# Substitutions at an antibody interface with a Thoeris anti-defense 2-like protein

The target is a Thoeris anti-defense 2-like domain-containing protein from the Schitoviridae, a family of bacteriophages. The site considered here spans several loops, strand residues and a helix near the C-terminus of the sequence, which may represent one domain of the protein.

Target sequence: MNVEMAAEGQFEYALIKLKANLAMSRRGWNGENQFVYYVPANEYPAQTGIAQLAFPSNAVPYEGYFALKNAQGKVSVWVPSTGDLLADDWYEFDMAAYFQEQTALPSP

The binder is an antibody Fv, formed by the variable domains of a heavy chain (HC) and a light chain (LC).

Starting design: VH: QVQLVQSGAEVKKPGASVKVSCKAFGYSITSGFIHWVRQAPGQGLEWVGWIDPYNGNTNYAQKFQGRVTMTRDTSISTAYMELSRLRSDDTAVYYCARAKVNRRAFDIWGQGTMVTVSS VL: DIQMTQSPSSVSASVGDRVTIACRASESVGYRLNWYQQRPGKAPQLLIYAASLLGSGVPSRFSGSGSGTDFTLTINSLQPEDFATYYCQQSSKSTATFGGGTKLEIK

Structure prediction before any mutation:
Amino acid sequence: MNVEMAAEGQFEYALIKLKANLAMSRRGWNGENQFVYYVPANEYPAQTGIAQLAFPSNAVPYEGYFALKNAQGKVSVWVPSTGDLLADDWYEFDMAAYFQEQTALPSP
Amino acid sequence: QVQLVQSGAEVKKPGASVKVSCKAFGYSITSGFIHWVRQAPGQGLEWVGWIDPYNGNTNYAQKFQGRVTMTRDTSISTAYMELSRLRSDDTAVYYCARAKVNRRAFDIWGQGTMVTVSS
Amino acid sequence: DIQMTQSPSSVSASVGDRVTIACRASESVGYRLNWYQQRPGKAPQLLIYAASLLGSGVPSRFSGSGSGTDFTLTINSLQPEDFATYYCQQSSKSTATFGGGTKLEIK
């Protein structure tokens, strides 16, 4: 069976990249340095009263999900809109370049 | 797969205008910027400007202000550069190149369009 | 506009040599410095972006370093296919400018 490769810009392409642990963004999103990334299933310490009661071992097993880092620097669970799924303005957010710019050398 | 294909060579007289096209294949032209870079025979690379195909915004090198116009038609995945009031020293190969939004490097280049300006 | 100065303008070297090419900006560009290779008759190709990050498919014998105003491209163990002209390019927010180029000739 022949499968057509997802074109750059399409959500299908973005999803492949997200699952490969690459950050993705859209040209149509407001604000700079806004991106989504995949958070794999993992185990975290219980930080809320309910979780501490539900998991006496202090280990809470979480399923995988997508996170959105917004322009204000905060992270939330990303739930794609229909517009996100149908968009053709997806691009790879280069985390290596971003990190280098955030850690730019001290002033001369 | 991912490529930029430019229109064919042009021969023009001084004072005329030229419009070079750059068509994107294998990617959405709105997912990055299109830059234009020229190279005179035997010379180095000279940046002309960029267009953001997503919104049509442009930025031109000071040397070309007033003579260059960059446009796009997203329905056919094509960017254009028009250079007016041509002079003999505008003779060059004109390249279009894609830059990803936050990488700002030209990772895909067109094959180039030779523009010859002669009397 | 930011001026980019490359040196040397040309260099001759043998296969297997280590070659370095310098690029200096007239004002700080941080890490926003790219390197391109152009073989005769061909369009340029991206080698290095963000001063030190390899472009897709670029051999590891190429490396970039520097920040601010002074940058270096290094080719370790020069190969016959590395015979080309190399350009640096600043990628600041509003403009891009190229260095004058360095022609690498193999002895």

Numbering runs sequentially along each chain. All structures and outcomes are computed, so each verdict rests on a predicted interface and not on an experiment. Each step is made on, and compared with, the best design so far, called the parent. The first parent is the starting design, which cannot be placed on the target with confidence.

## 1. HC position 26

The first substitution is G to L at HC position 26, in CDR-H1, where the uncertain pose leaves the glycine's contacts unknown. Predicted binding is essentially unchanged. The variant also lacks a reliable placement, and the leucine is not kept.

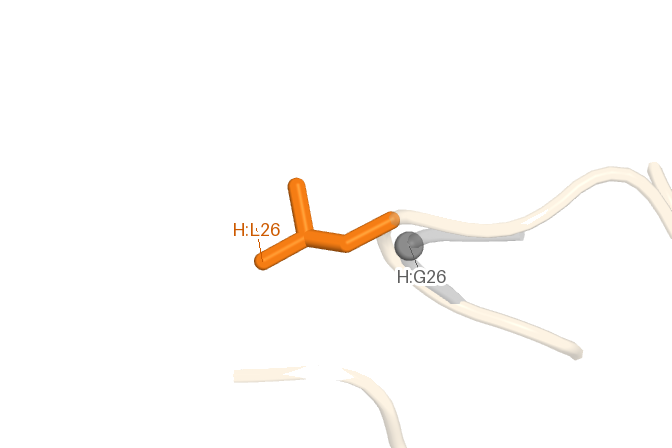
G to L at HC position 26, with no target residue near enough to draw; close-ups show old side chains in gray, new ones in orange and target residues in blue. Here and below, any dashes link polar atoms that lie close in one sampled model; the discussion ignores those that don't recur across predictions.

## 2. HC position 103

In CDR-H3, R to Y at HC position 103 replaces an arginine with no assignable partners. The substitution makes little difference to predicted binding. Trading the charge for an aromatic ring leaves the pose unresolved, so the starting design remains the parent.

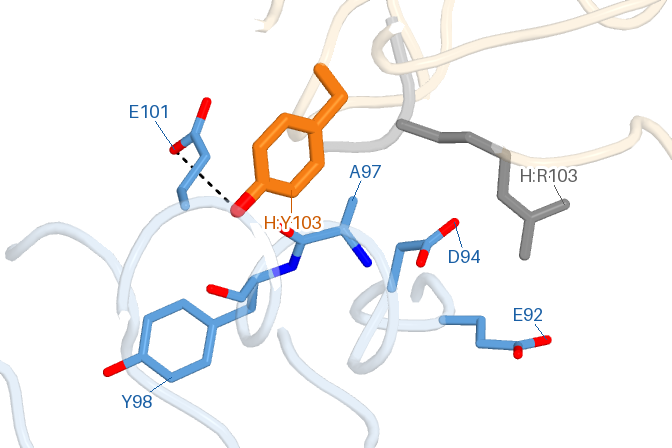
R to Y at HC position 103, with target E92, D94, A97, Y98 and E101.

## 3. HC position 103

The same arginine, still without known contacts, is changed from R to T at HC position 103. This is predicted to boost binding, and the variant becomes the parent. A defined pose emerges, with the threonine resting against target D94. Since tyrosine brings no such gain, the position probably favors a compact side chain.

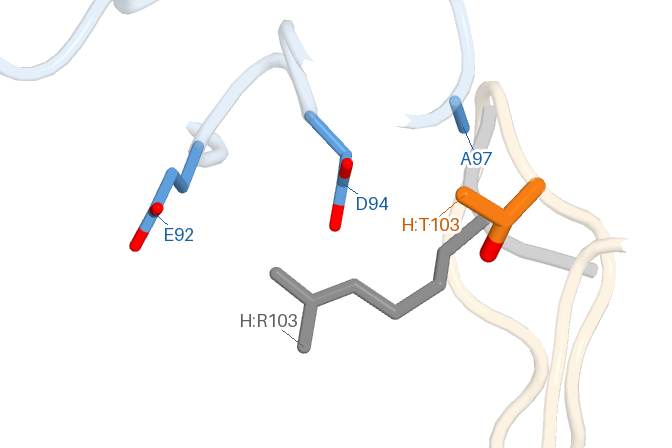
R to T at HC position 103, with target E92, D94 and A97.

## 4. LC position 31

Y to F at LC position 31 removes the hydroxyl from a CDR-L1 ring lying against Q100 and A104 of the target helix. Predicted binding holds level, and the tyrosine stays. Phenylalanine preserves these contacts and also reaches target L105, suggesting that the hydroxyl is dispensable here.

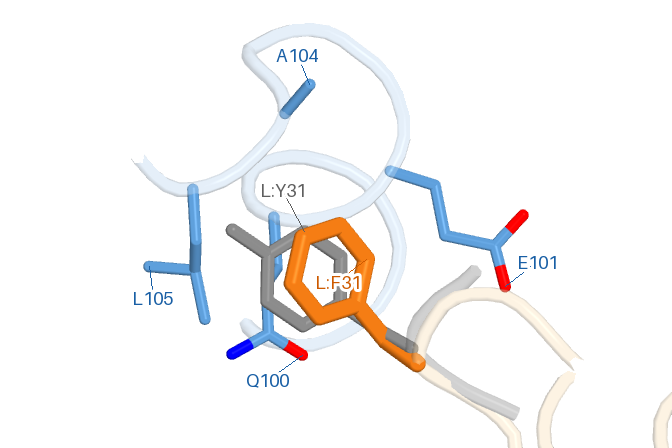
Y to F at LC position 31, with target Q100, E101, A104 and L105.

## 5. HC position 33

F to Y at HC position 33 adds a hydroxyl to a CDR-H1 ring that leans on target R27. No appreciable change in binding is predicted, and the parent stands. Tyrosine meets the same arginine, and its hydroxyl apparently finds no target partner.

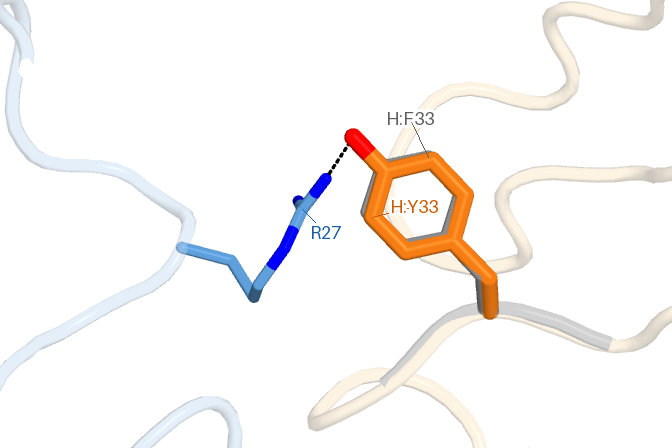
F to Y at HC position 33, with target R27.

## 6. LC position 49

Y to F at LC position 49 alters a framework tyrosine that both touches and hydrogen-bonds to target D94. The substitution is predicted to diminish binding and is dropped. Phenylalanine retains the packing but cannot form the bond. The likely cost is a carboxylate left beside a nonpolar ring without its donor.

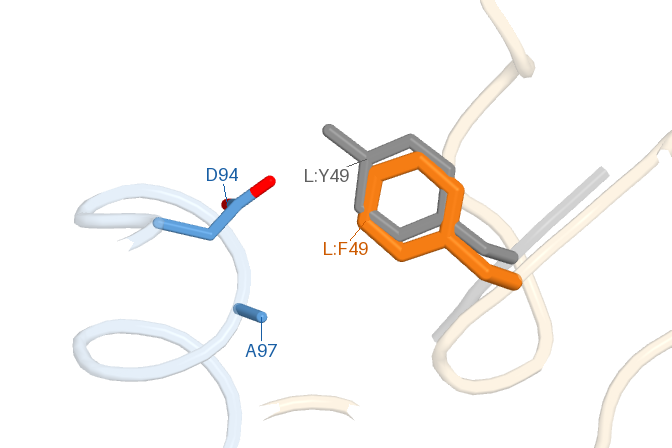
Y to F at LC position 49, with target D94 and A97.

## 7. LC position 50

In CDR-L2, A to Y at LC position 50 enlarges a residue that only grazes target A97 and Q100. Predicted binding stays about the same, so alanine is retained.

The tyrosine nevertheless packs against target A97 and E101, hydrogen-bonds to E101, and bonds through its backbone to target Q100. Elsewhere, the HC T30 backbone gains a bond to target R27. These added contacts do not explain the flat outcome.

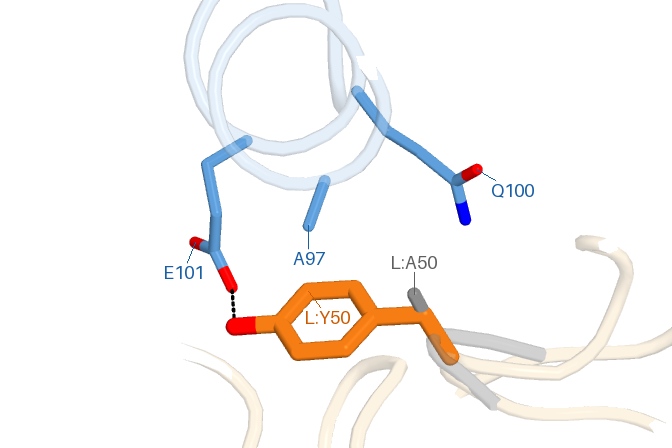
A to Y at LC position 50, with target A97, Q100 and E101.

## 8. HC position 54 and LC position 93

This step combines Y to K at HC position 54 with K to N at LC position 93. The CDR-H2 tyrosine covers target R27, G28 and D89, whereas the CDR-L3 lysine has no persistent contact. The pair is predicted to diminish binding and is discarded.

HC K54 forms a salt bridge with target D89 and still touches target R27, but loses G28. LC N93 remains unengaged. HC S28 gains contact with target G9, and the HC T30 backbone bonds to target R27. A broad ring may suit this patch better than a flexible cation, although the LC substitution could also contribute.

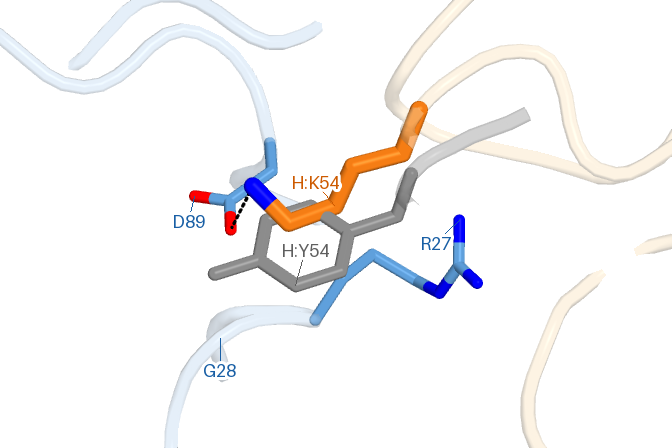
Y to K at HC position 54, with target R27, G28 and D89.

## 9. HC position 30

T to I at HC position 30 replaces a CDR-H1 threonine that hydrogen-bonds to the side chain and backbone of target D88. The change is predicted to boost binding and is carried forward.

Isoleucine gives up those bonds and lies against target D88 and D89, while its backbone bonds to target R27. It keeps the branched shape of threonine with more nonpolar surface, and that packing plausibly outweighs hydrogen bonds for which water competes.

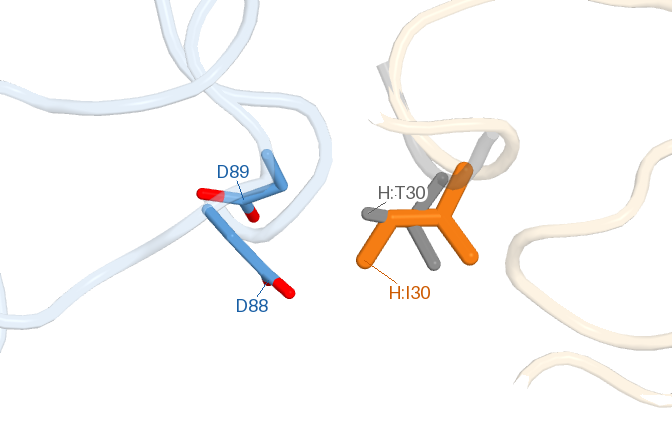
T to I at HC position 30, with target D88 and D89.

## 10. HC positions 28 and 52

S to K at HC position 28 accompanies D to Y at HC position 52. The CDR-H1 serine shares a main-chain hydrogen bond with target E8, touches target G9 and D88, and bonds to the D88 backbone. The CDR-H2 aspartate forms a salt bridge with target R27.

The combination is predicted to diminish binding sharply and is not kept. The antibody no longer has a reliable pose, so new contacts cannot be assigned. Crowding at the serine's position and loss of the salt bridge are both plausible causes.

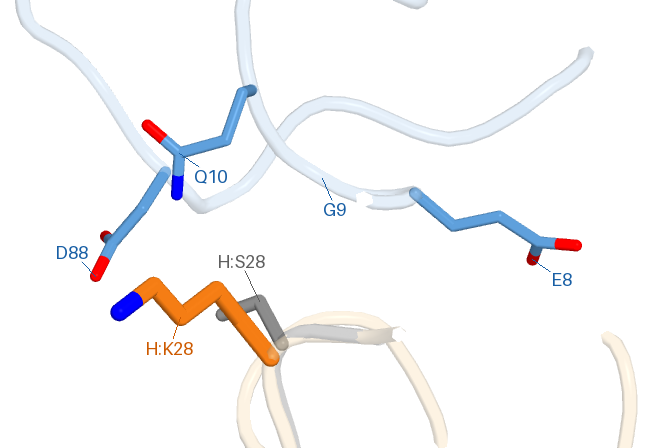
S to K at HC position 28, with the variant laid onto the parent's pose beside target E8, G9, Q10 and D88.

## 11. HC position 28

S to N at HC position 28 changes only the serine that sits among target E8, G9 and D88. This is predicted to diminish binding, and serine stays.

Asparagine keeps the bonds to the target backbone and adds one to the D88 side chain. However, it no longer packs against target G9 or D88, and HC S31 loses contact with target D89. The larger amide may prevent the loop from seating closely.

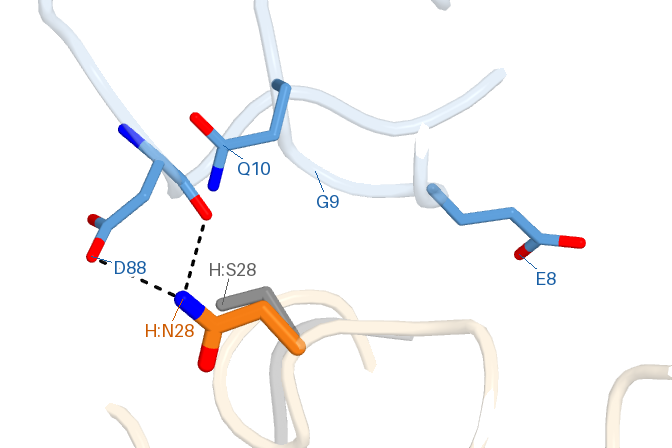
S to N at HC position 28, with target E8, G9, Q10 and D88.

## 12. HC positions 27, 31 and 98

Three HC substitutions come together: Y to V at position 27, S to R at position 31 and R to S at position 98. In CDR-H1, the tyrosine rests on target E8 and the serine on target D89, while the CDR-H3 arginine forms a salt bridge with E8. The set is predicted to diminish binding, leaving the parent in place.

HC V27 still touches target E8, and HC R31 takes over the salt bridge as HC S98 disengages. HC V2 and G26 lose their contacts with E8, and HC S28 loses its bond to the target D88 backbone. The replacement bridge seems not to compensate for this disruption, though no single substitution can be blamed from this step.

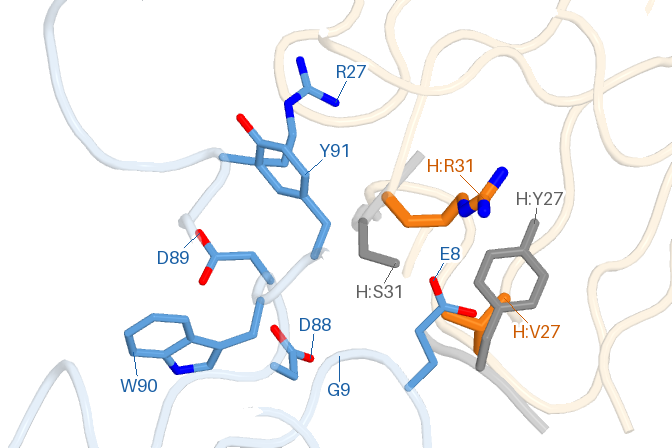
S to R at HC position 31 and Y to V at HC position 27, with target residues including E8, D88 and D89.

## 13. HC position 31

S to R at HC position 31 now appears alone, replacing the serine that rests on target D89. It is predicted to diminish binding severely and is rejected.

The arginine pairs with target E8 and bonds to the backbone of target W90, but HC V2, G26 and Y27 all lose their hold on E8. The long side chain probably competes for a glutamate that is already well accommodated. The contacts do not settle why the loss is milder in step 12.

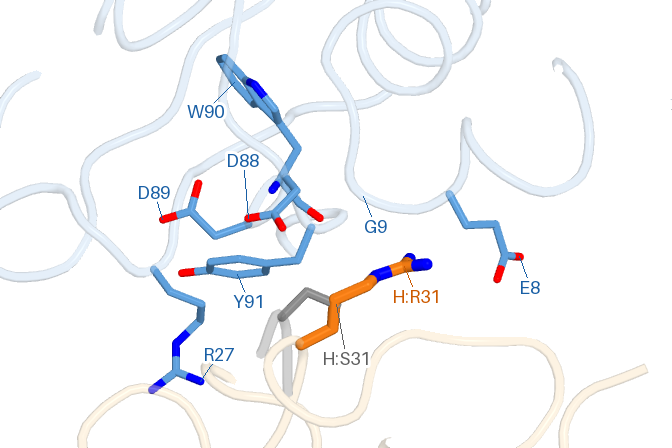
S to R at HC position 31, with target residues including E8, D89 and W90.

## 14. HC positions 26 and 100

G to L at HC position 26 returns alongside K to H at HC position 100. The glycine now shares a main-chain hydrogen bond with target E8, while the CDR-H3 lysine has no stable target partner. Together, the substitutions are predicted to boost binding, and both enter the parent.

Leucine preserves the main-chain bond, and histidine adds a hydrogen bond to the backbone of target E92. That bond is a plausible source of the gain, but leucine may contribute, since its neutral result in step 1 comes from a design without a settled pose.

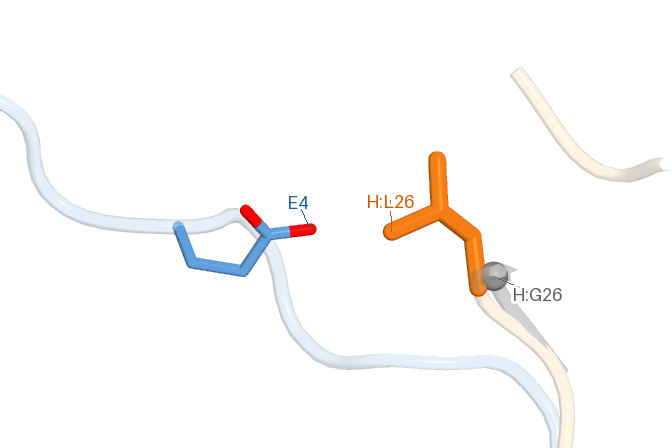
G to L at HC position 26, with target E4.

## 15. HC positions 32 and 33 and LC position 49

This step joins G to A at HC position 32, F to Y at HC position 33 and Y to R at LC position 49. In CDR-H1, the glycine brushes target R27 and the phenylalanine packs against it. The LC tyrosine touches and hydrogen-bonds to target D94. The combination is predicted to boost binding, and all three are carried forward.

HC A32 and Y33 make only glancing contact with target R27, whereas LC R49 forms a salt bridge with target D94. A benefit from that bridge would fit step 6, where removing the aspartate's polar partner is unfavorable. The credit remains shared, however, because only the HC position 33 substitution has been seen alone, with little effect in an earlier parent.

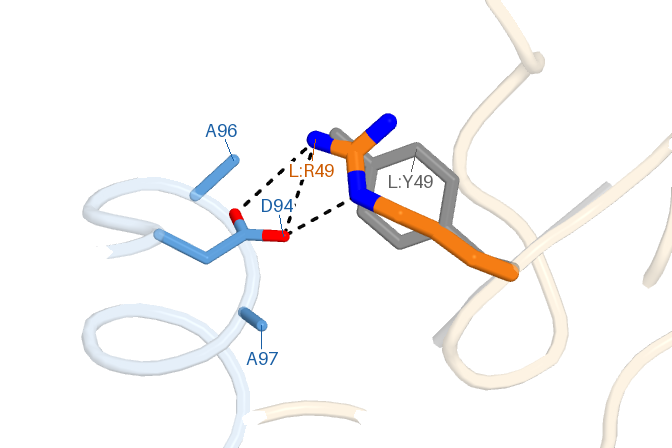
Y to R at LC position 49, with target D94, A96 and A97.

## 16. HC positions 27 and 103

Y to R at HC position 27 is paired with T to W at HC position 103. The tyrosine lies against target E8 and the threonine against target D94. This pair is predicted to diminish binding greatly and is set aside.

HC R27 keeps the packing on target E8 and adds a salt bridge. HC W103 contacts target A97 and E101 instead of D94, which HC H100 now touches. Meanwhile, HC V2 loses target E8 and HC S28 loses target D88. The bulky indole may shift the antibody, consistent with threonine outperforming arginine and tyrosine there, but the new arginine could also disturb CDR-H1.

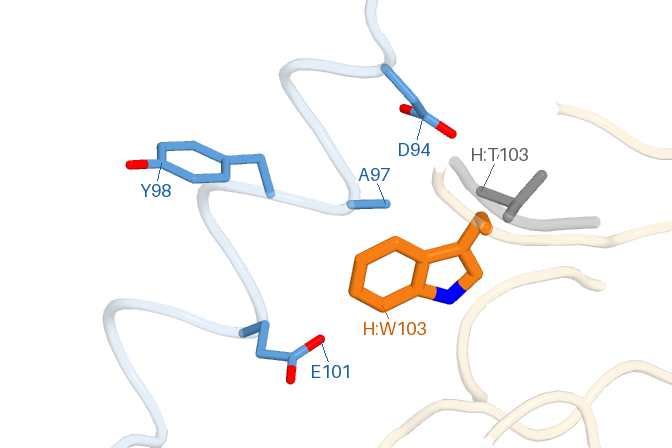
T to W at HC position 103, with target D94, A97, Y98 and E101.

## 17. HC position 54

Y to F at HC position 54 removes the hydroxyl from the CDR-H2 ring covering target R27, G28 and D89. Binding is predicted to remain much the same, and tyrosine is kept. Phenylalanine reproduces the contacts, which suggests that the ring is what matters.

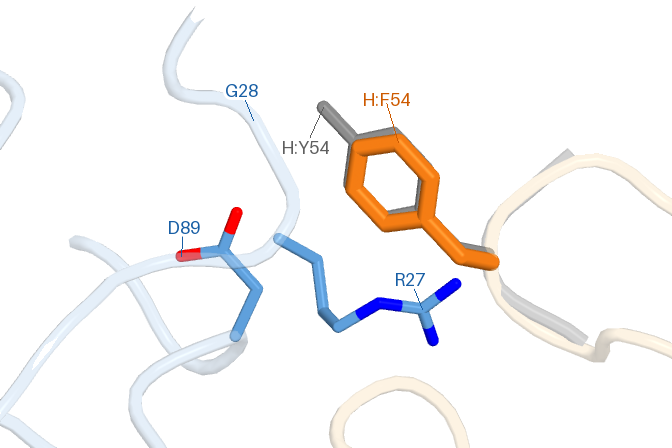
Y to F at HC position 54, with target R27, G28 and D89.

## The final design and the preferences of the site

The best design is the one from step 15. It carries HC L26, I30, A32, Y33, H100 and T103, together with LC R49. Its predicted binding is far better than that of the starting design, although the modelled interface is only moderately confident.

Final design: VH: QVQLVQSGAEVKKPGASVKVSCKAFLYSIISAYIHWVRQAPGQGLEWVGWIDPYNGNTNYAQKFQGRVTMTRDTSISTAYMELSRLRSDDTAVYYCARAHVNTRAFDIWGQGTMVTVSS VL: DIQMTQSPSSVSASVGDRVTIACRASESVGYRLNWYQQRPGKAPQLLIRAASLLGSGVPSRFSGSGSGTDFTLTINSLQPEDFATYYCQQSSKSTATFGGGTKLEIK

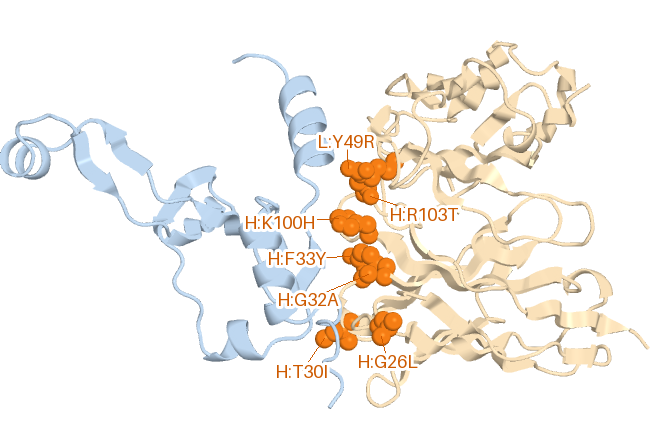
The final complex, with the target in pale blue, the binder in pale orange and side chains that differ from the start as orange spheres.

On the target loops, the predictions favor a closely seated CDR-H1, with a small serine at HC positions 28 and 31 and a branched hydrophobic residue at HC position 30 against target D88 and D89. Target E8 is held by HC V2, Y27, the S28 backbone and the positive charge of R98. Target R27 pairs with acidic HC D52 and is flanked by HC V101 and an aromatic ring at HC position 54.

Around target D94, they favor a compact residue at HC position 103, beside HC N102, and a hydrogen-bond donor or cation at LC position 49. HC H100 offers a bond to the nearby target E92 backbone. Along the target helix, either tyrosine or phenylalanine serves at LC position 31, and LC R32 pairs with target E101.

The predictions disfavor larger side chains at HC positions 28 and 31, a nonpolar ring at LC position 49 and, less certainly, bulk at HC position 103 or removal of the charges at HC positions 52 and 98. Although the site is acidic, an added salt bridge is no guarantee of better predicted binding, particularly when existing packing and backbone contacts are lost with it.